User: What is the target, and where does the antibody sit on it?

Model: It is a UPF0102 protein from Halobacteroidaceae, SAMN04488698_101250, or possibly one domain of it. The site runs from Lys20 in a helix, through a loop, onto the strand carrying Gln25 to Arg29, and includes a second helix bearing Tyr82 and Gln86. All structures and binding effects here are computed estimates that experiments would have to confirm.

User: The target sequence is: MLNKQELGKYGEEIATKYLKENSYQIVQRNYRCRFGEIDIIAYKDNYLIFVEVKTKQNDKFGSPQAEVNLRKQKKLQQLARYYISQNQDQNIDFRFDVIGIMYRGVEDYKLSHLENAFLV

The starting Fv is: VH: EVQLQQSGAELVRPGASVKLSCTASGFKITFQFIHWVKQRPEQGLEWIGRIFLYDGQTEYDPSFQGKATITADTSSNTAYLELSSLTSEDTAVYYCTRPLLRIPLPFDYWGQGTSVTVSS VL: DIQMTQSPASLSASVGETVTITCRASGNVKKWLAWYQQKQGKSPQLLVYNANKLADGVPSRFSGSGSGTQYSLKINSLQPEDFGSYYCQHYGGADEYTFGGGTKLEVK

Predicted starting complex, target first:
């Protein structure tokens, strides 16, 4: 079994590969500001997409794609507004996605992608 | 009126280090990506890496890991490229550049280039 | 990693001719492809982005096309100021910036 840091790293790599394969551009990873941090910022079809990655090795208590709690949602909304205020392209839309990964071993995982996981 | 002004040519010995600078005018680099690109004589362009100044995060091409270090100073609106353990393979012109917008798009503004010559 | 193969490596042409330079990707780059011009002794300059969009100030005699793994830059009615080197570039994201090997366009 992987420790939590190792598990999170593999999950983020898996999510990044998935997004690239599905025509997302990865804008940046592990963005941090005073409001919090987000695992992946991606771009597709004039959307700036803020992606939270949830990775688990055991599914006995809930799925890895379980919704982000309300406190985290508020922090992510603040983070997104701050990030966008620094972007000169005012015609870009944004959304929040959650990628859930059940990690079972090297090259053995299940991935789910919840688009628009919560509203702004 | 957007400009990237690079430091002057360098003549250095093998094994030494060099630190190149790239100063922006017409925009603040804090919420921008600054990229570095290498061009050896009679050869093509190679992407070295980038920095996002707000959080200081860098990405490097694997072939430049351990060779290149990208840093920045937002107070002077300047990005830096440090090259270590110089060899003849490092003799090249080095460009700083930024993308067209703050999302990952192609490079719209280029510095004039800094020539580095490594000779014994 | 995506690799970009550019052809031809060099090309000789006369003023007034139409030339086409091609760029082939090792995988689908989804039109996230740019073309740059580099004149002798100068920095590269963006000509085309997103496969077929002209950058500001670029003459309409330049055009880009393609999709998937195959892309082309066409220069209609070549002018004296057009010779130099041309590079394609894939820009797929945070760490996916890959240039083609270049095409040197020489005036006969």

Numbering is sequential along each chain, with H: for heavy, L: for light and no prefix for the target. What does L:p.Asp95Ile do?

Model: It is disfavored by the calculation. L:Asp95 in CDR-L3 forms a salt bridge with Lys20, whereas isoleucine finds no lasting partner. L:Ala94 also loses its hold on Ile26, so removing the charge may unsettle the neighboring backbone. The starting Fv remains the working design.

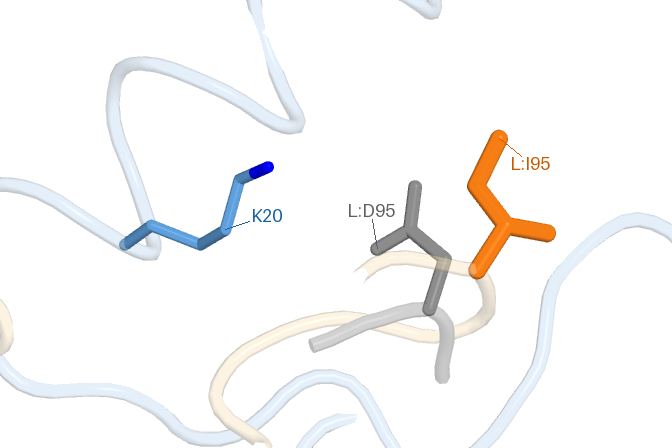
L:p.Asp95Ile beside Lys20, with the old side chain gray, the new one orange and the target blue. Here and below, any dashes link polar atoms that lie close in one sampled model; the text goes by what most predictions agree on, which may be fewer bonds.

User: And H:p.Lys28Thr?

Model: The calculation favors it, and it becomes the working design. Neither residue at this CDR-H1 position steadily touches the target, and H:Phe31 loses contact with Tyr82, so the contacts do not explain the gain.

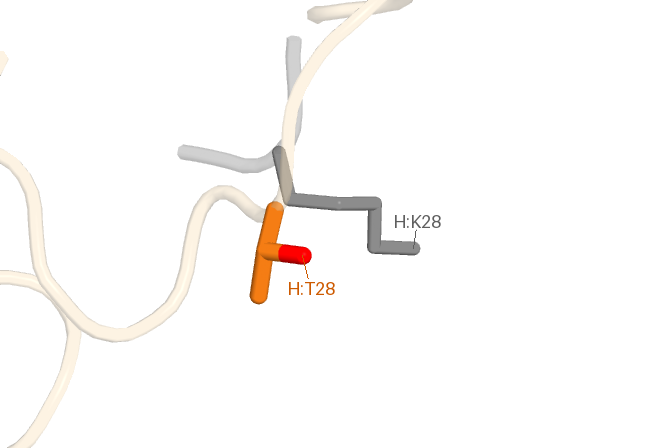
H:p.Lys28Thr, with no target residue near enough to draw.

User: What about H:p.Ile29Ser/L:p.Lys30His/L:p.Ala94Ile?

Model: This variant is favored, and all three edits carry forward. H:Ser29 hydrogen-bonds to Gln86, where isoleucine had no partner. In CDR-L1, L:Lys30 simply rested against Ser23; histidine adds hydrogen bonds to Ser23 and the Lys20 backbone, and touches Glu21. L:Ile94 lies along Ile26, Gln28 and Arg29, in place of alanine's backbone bond to Ile26. Better polar pairing and broader coverage of the strand could both help, but no single edit can be credited.

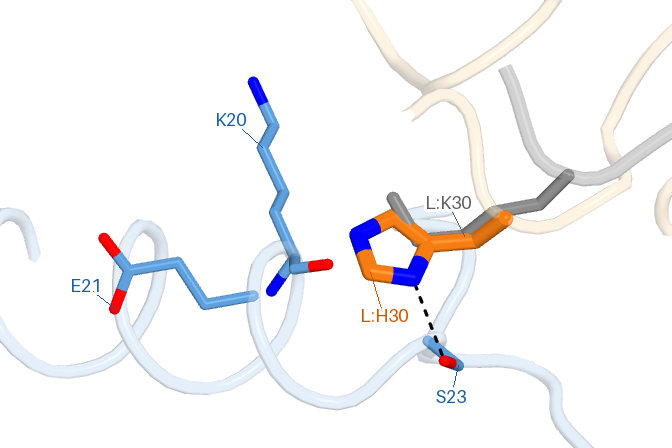
L:p.Lys30His with Lys20, Glu21 and Ser23.

User: How does H:p.Phe31Tyr/H:p.Leu100Asp/L:p.Tyr91Pro fare?

Model: The calculation strongly disfavors it, so it is dropped. H:Tyr31 keeps phenylalanine's contacts with the target's Tyr31, Tyr82 and Gln86, but loses Tyr83. L:Pro91 retains the backbone hydrogen bond to Gln25 without tyrosine's packing there. Position H:100 has no steady contact either way, though a new charge might disturb CDR-H3. Their shares of the loss cannot be separated.

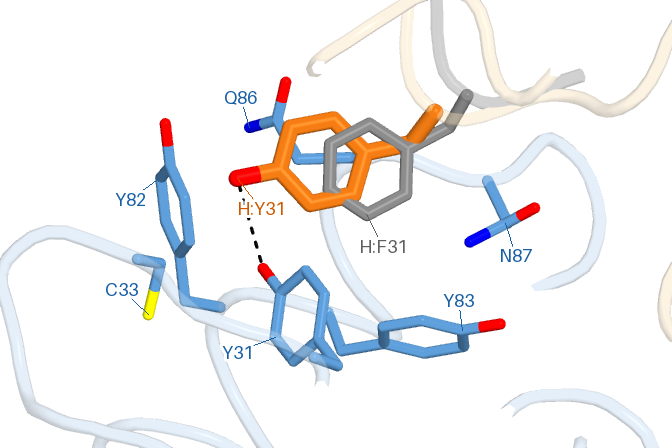
H:p.Phe31Tyr among the target's Tyr31, Tyr82, Tyr83 and Gln86.

User: What happens with L:p.Gly92Leu?

Model: The calculation is indifferent, and glycine stays. Leucine preserves the backbone hydrogen bond with Ile26 and adds contact with Lys20. Heavy-chain contacts with Gln86, Asp89 and Gln90 fade, perhaps offsetting that addition.

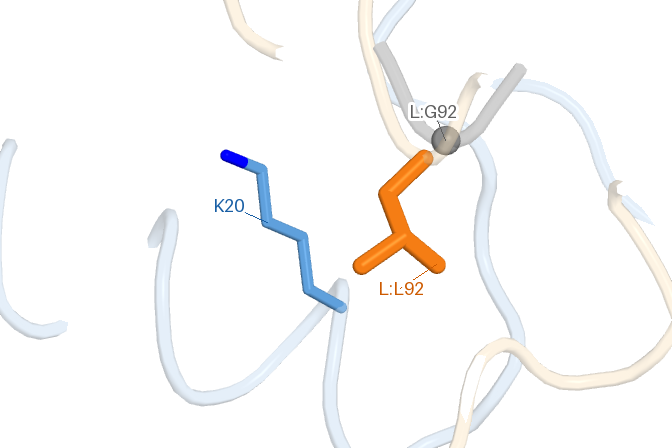
L:p.Gly92Leu next to Lys20.

User: And H:p.Ile103Val?

Model: It comes out about even and is not adopted. H:Ile103 in CDR-H3 touches Val27 and Leu48, and its backbone bonds to Gln90. The shorter valine keeps only Val27, suggesting that the other two contacts are dispensable.

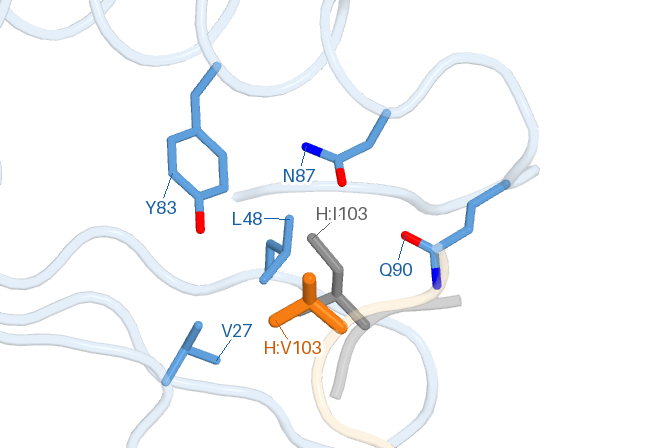
H:p.Ile103Val near Val27, Leu48 and Gln90.

User: What does H:p.Leu101Tyr do?

Model: It is neither favored nor disfavored, so leucine remains. This CDR-H3 side chain trades contact with Asp89 for Asn87 and Gln88. That polar target loop seems to accommodate either bulky residue.

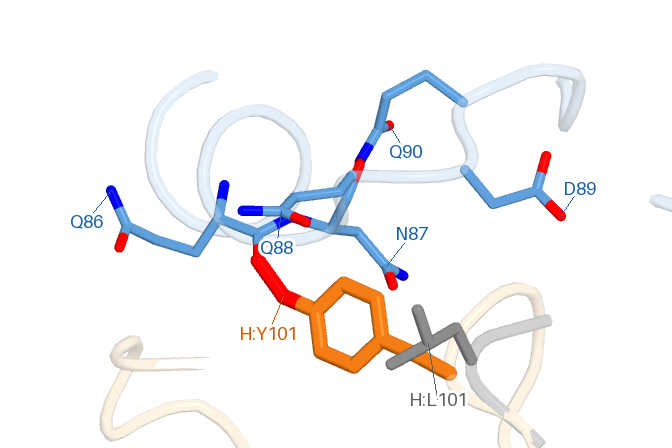
H:p.Leu101Tyr alongside Asn87, Gln88 and Asp89.

User: How about L:p.Ile94Val?

Model: The prediction is essentially unchanged, as is the working design. Valine still meets Ile26 and Arg29 but no longer Gln28. A smaller branched hydrophobic side chain apparently covers enough of the strand.

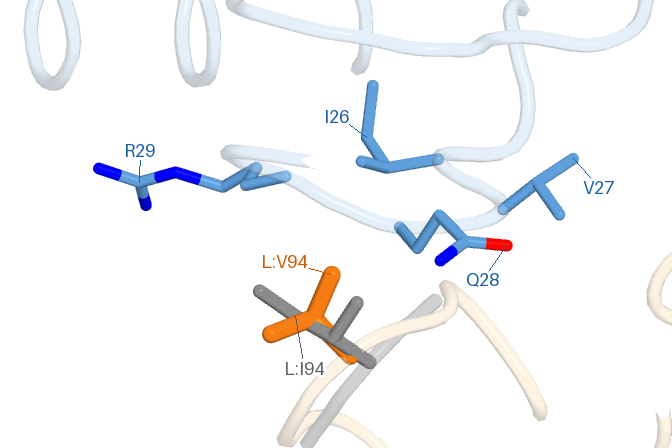
L:p.Ile94Val against Ile26, Gln28 and Arg29.

User: And H:p.Phe33Trp/H:p.Tyr54Arg/H:p.Leu101Asn?

Model: This combination is disfavored and set aside. H:Trp33 meets Gln28 as phenylalanine did. In CDR-H2, H:Arg54 gives up tyrosine's contact with the target's Tyr31 and only grazes Tyr82, while H:Phe52 also leaves Tyr31. H:Asn101 merely brushes Asp89 and Gln90, where leucine lay against Asp89. Lost aromatic packing is a plausible cause, though no variant isolates it.

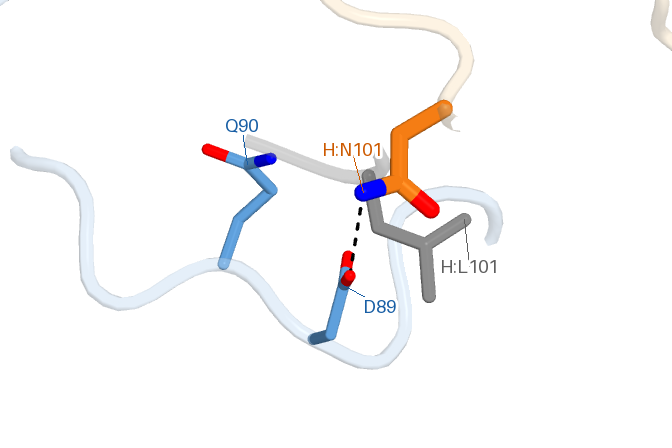
H:p.Leu101Asn near Asp89 and Gln90.

User: What about L:p.Gly92Pro?

Model: Proline is favored by the calculation and joins the working design. It keeps glycine's backbone bond with Ile26 and adds contact with Lys20. Leucine did both without benefit, so the difference may lie in proline's ring holding CDR-L3 in a suitable shape. The same heavy-chain contacts fade as with leucine, but here H:Arg102 gains contact with Asp89.

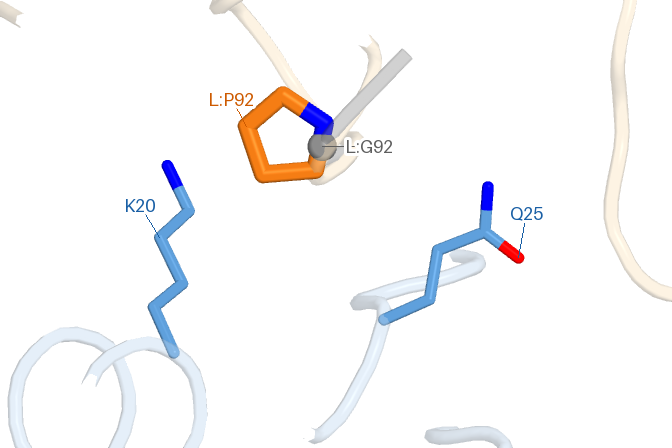
L:p.Gly92Pro with Lys20 and Gln25.

User: How does H:p.Gln32Asn compare?

Model: The calculation sees little difference, and glutamine is retained. Neither amide steadily engages the target from this CDR-H1 position, which fits the small effect of shortening it.

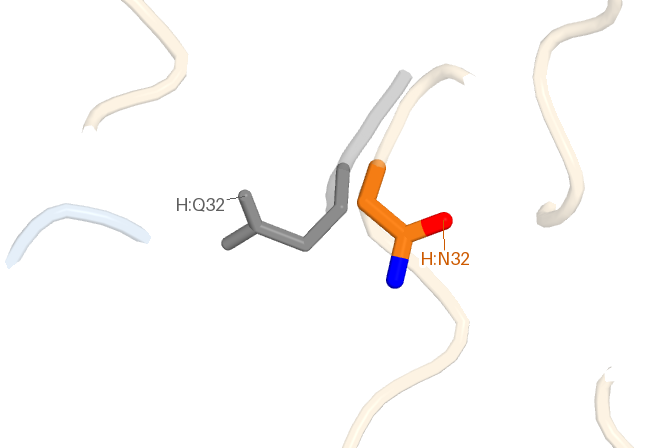
H:p.Gln32Asn, with no target residue within drawing range.

User: And H:p.Arg102Ile?

Model: The result is roughly level, so arginine stays. Its salt bridge to Asp89 disappears, while isoleucine settles against Tyr83 and Asn87. The new packing may compensate for the lost charge pair.

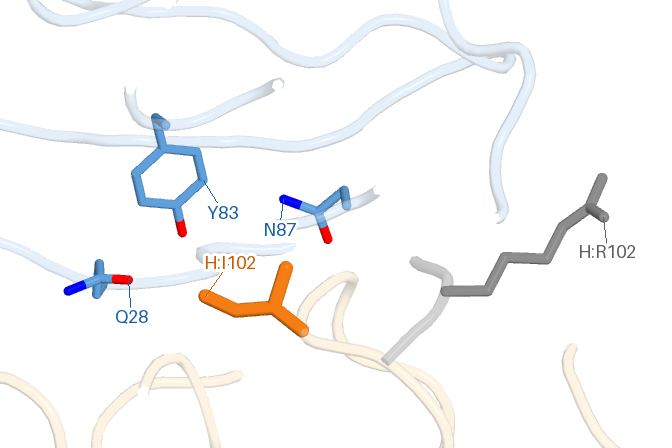
H:p.Arg102Ile near Gln28, Tyr83 and Asn87, with the old binder overlaid on the new pose.

User: What does L:p.Glu96Ser do?

Model: The calculation disfavors it, and glutamate is kept. L:Glu96 forms a salt bridge with Lys20, which the short, neutral serine cannot replace. L:Pro92 also loses Lys20, and L:Ile94 loses Gln28. Together with the L:Asp95 result, this suggests that negative charge in CDR-L3 matters opposite that lysine.

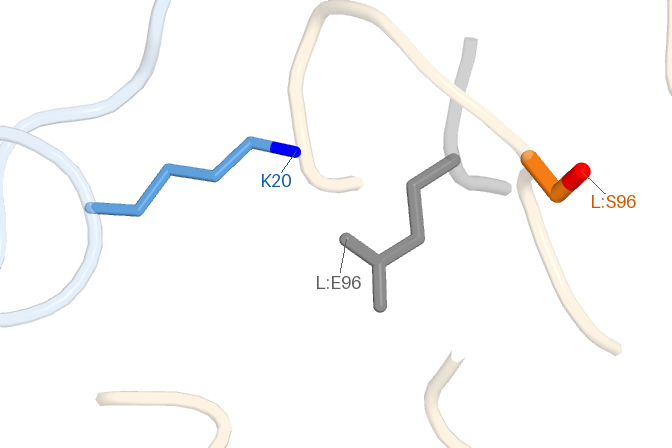
L:p.Glu96Ser beside Lys20.

User: And L:p.His30Asn/L:p.Trp32His/L:p.Pro92Tyr?

Model: It is heavily disfavored and is discarded. L:Asn30 still bonds to the Lys20 backbone but loses the hydrogen bond to Ser23. L:Trp32 spanned Tyr24, Gln25 and Tyr43 and bonded to the Ser23 backbone; the smaller histidine reaches only Gln25. L:Tyr92 still touches Lys20, but both it and L:Ile94 lose their backbone bonds with Ile26, and H:Arg50 loses its bond to Val27. The grip on the strand appears to loosen, though the three edits cannot be judged apart.

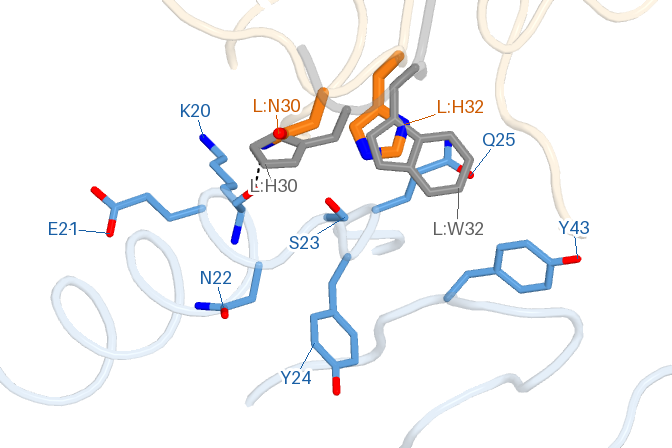
L:p.Trp32His and L:p.His30Asn with Lys20, Ser23, Tyr24, Gln25 and Tyr43.

User: Which design is best overall?

Model: The working design, carrying H:p.Lys28Thr/H:p.Ile29Ser/L:p.Lys30His/L:p.Gly92Pro/L:p.Ala94Ile. The calculation favors it over the start by a wide margin and models its interface with confidence.

Its sequence is: VH: EVQLQQSGAELVRPGASVKLSCTASGFTSTFQFIHWVKQRPEQGLEWIGRIFLYDGQTEYDPSFQGKATITADTSSNTAYLELSSLTSEDTAVYYCTRPLLRIPLPFDYWGQGTSVTVSS VL: DIQMTQSPASLSASVGETVTITCRASGNVHKWLAWYQQKQGKSPQLLVYNANKLADGVPSRFSGSGSGTQYSLKINSLQPEDFGSYYCQHYPGIDEYTFGGGTKLEVK

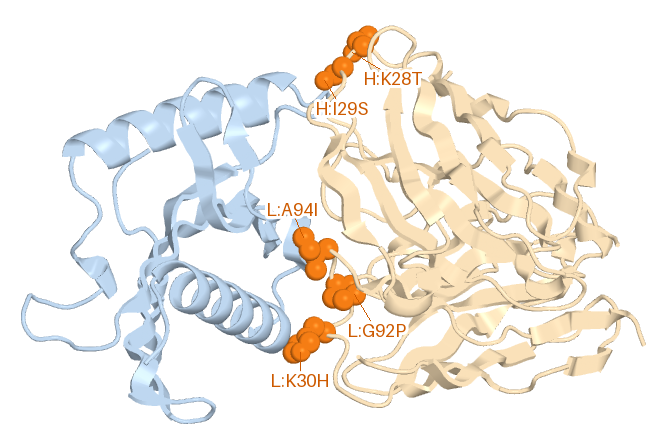
The final complex, with the target pale blue, the binder pale orange and side chains that differ from the start as orange spheres.

User: What does this target want from a binder?

Model: The predictions favor hydrogen bonds to the Gln25 to Val27 stretch, supplied by H:Arg50 and the backbones of L:Tyr91, L:Pro92 and L:Ile94. Proline is the preferred residue tried at L:92, and either isoleucine or valine serves at L:94. Near Lys20 they favor acidic side chains at L:95 and L:96, although only L:Glu96 holds a salt bridge in the final model.

The favored design also places a hydrogen-bonding histidine at L:30, a broad tryptophan at L:32, and aromatic rings at H:31, H:52 and H:54 around the target's Tyr31. Evidence for these comes from contacts and combined edits, so it is less direct. H:101 to H:103 tolerate the single swaps tried, without gain.

The predictions argue against removing either CDR-L3 acid, and against combinations that strip away aromatic packing or break the backbone pairing with Ile26.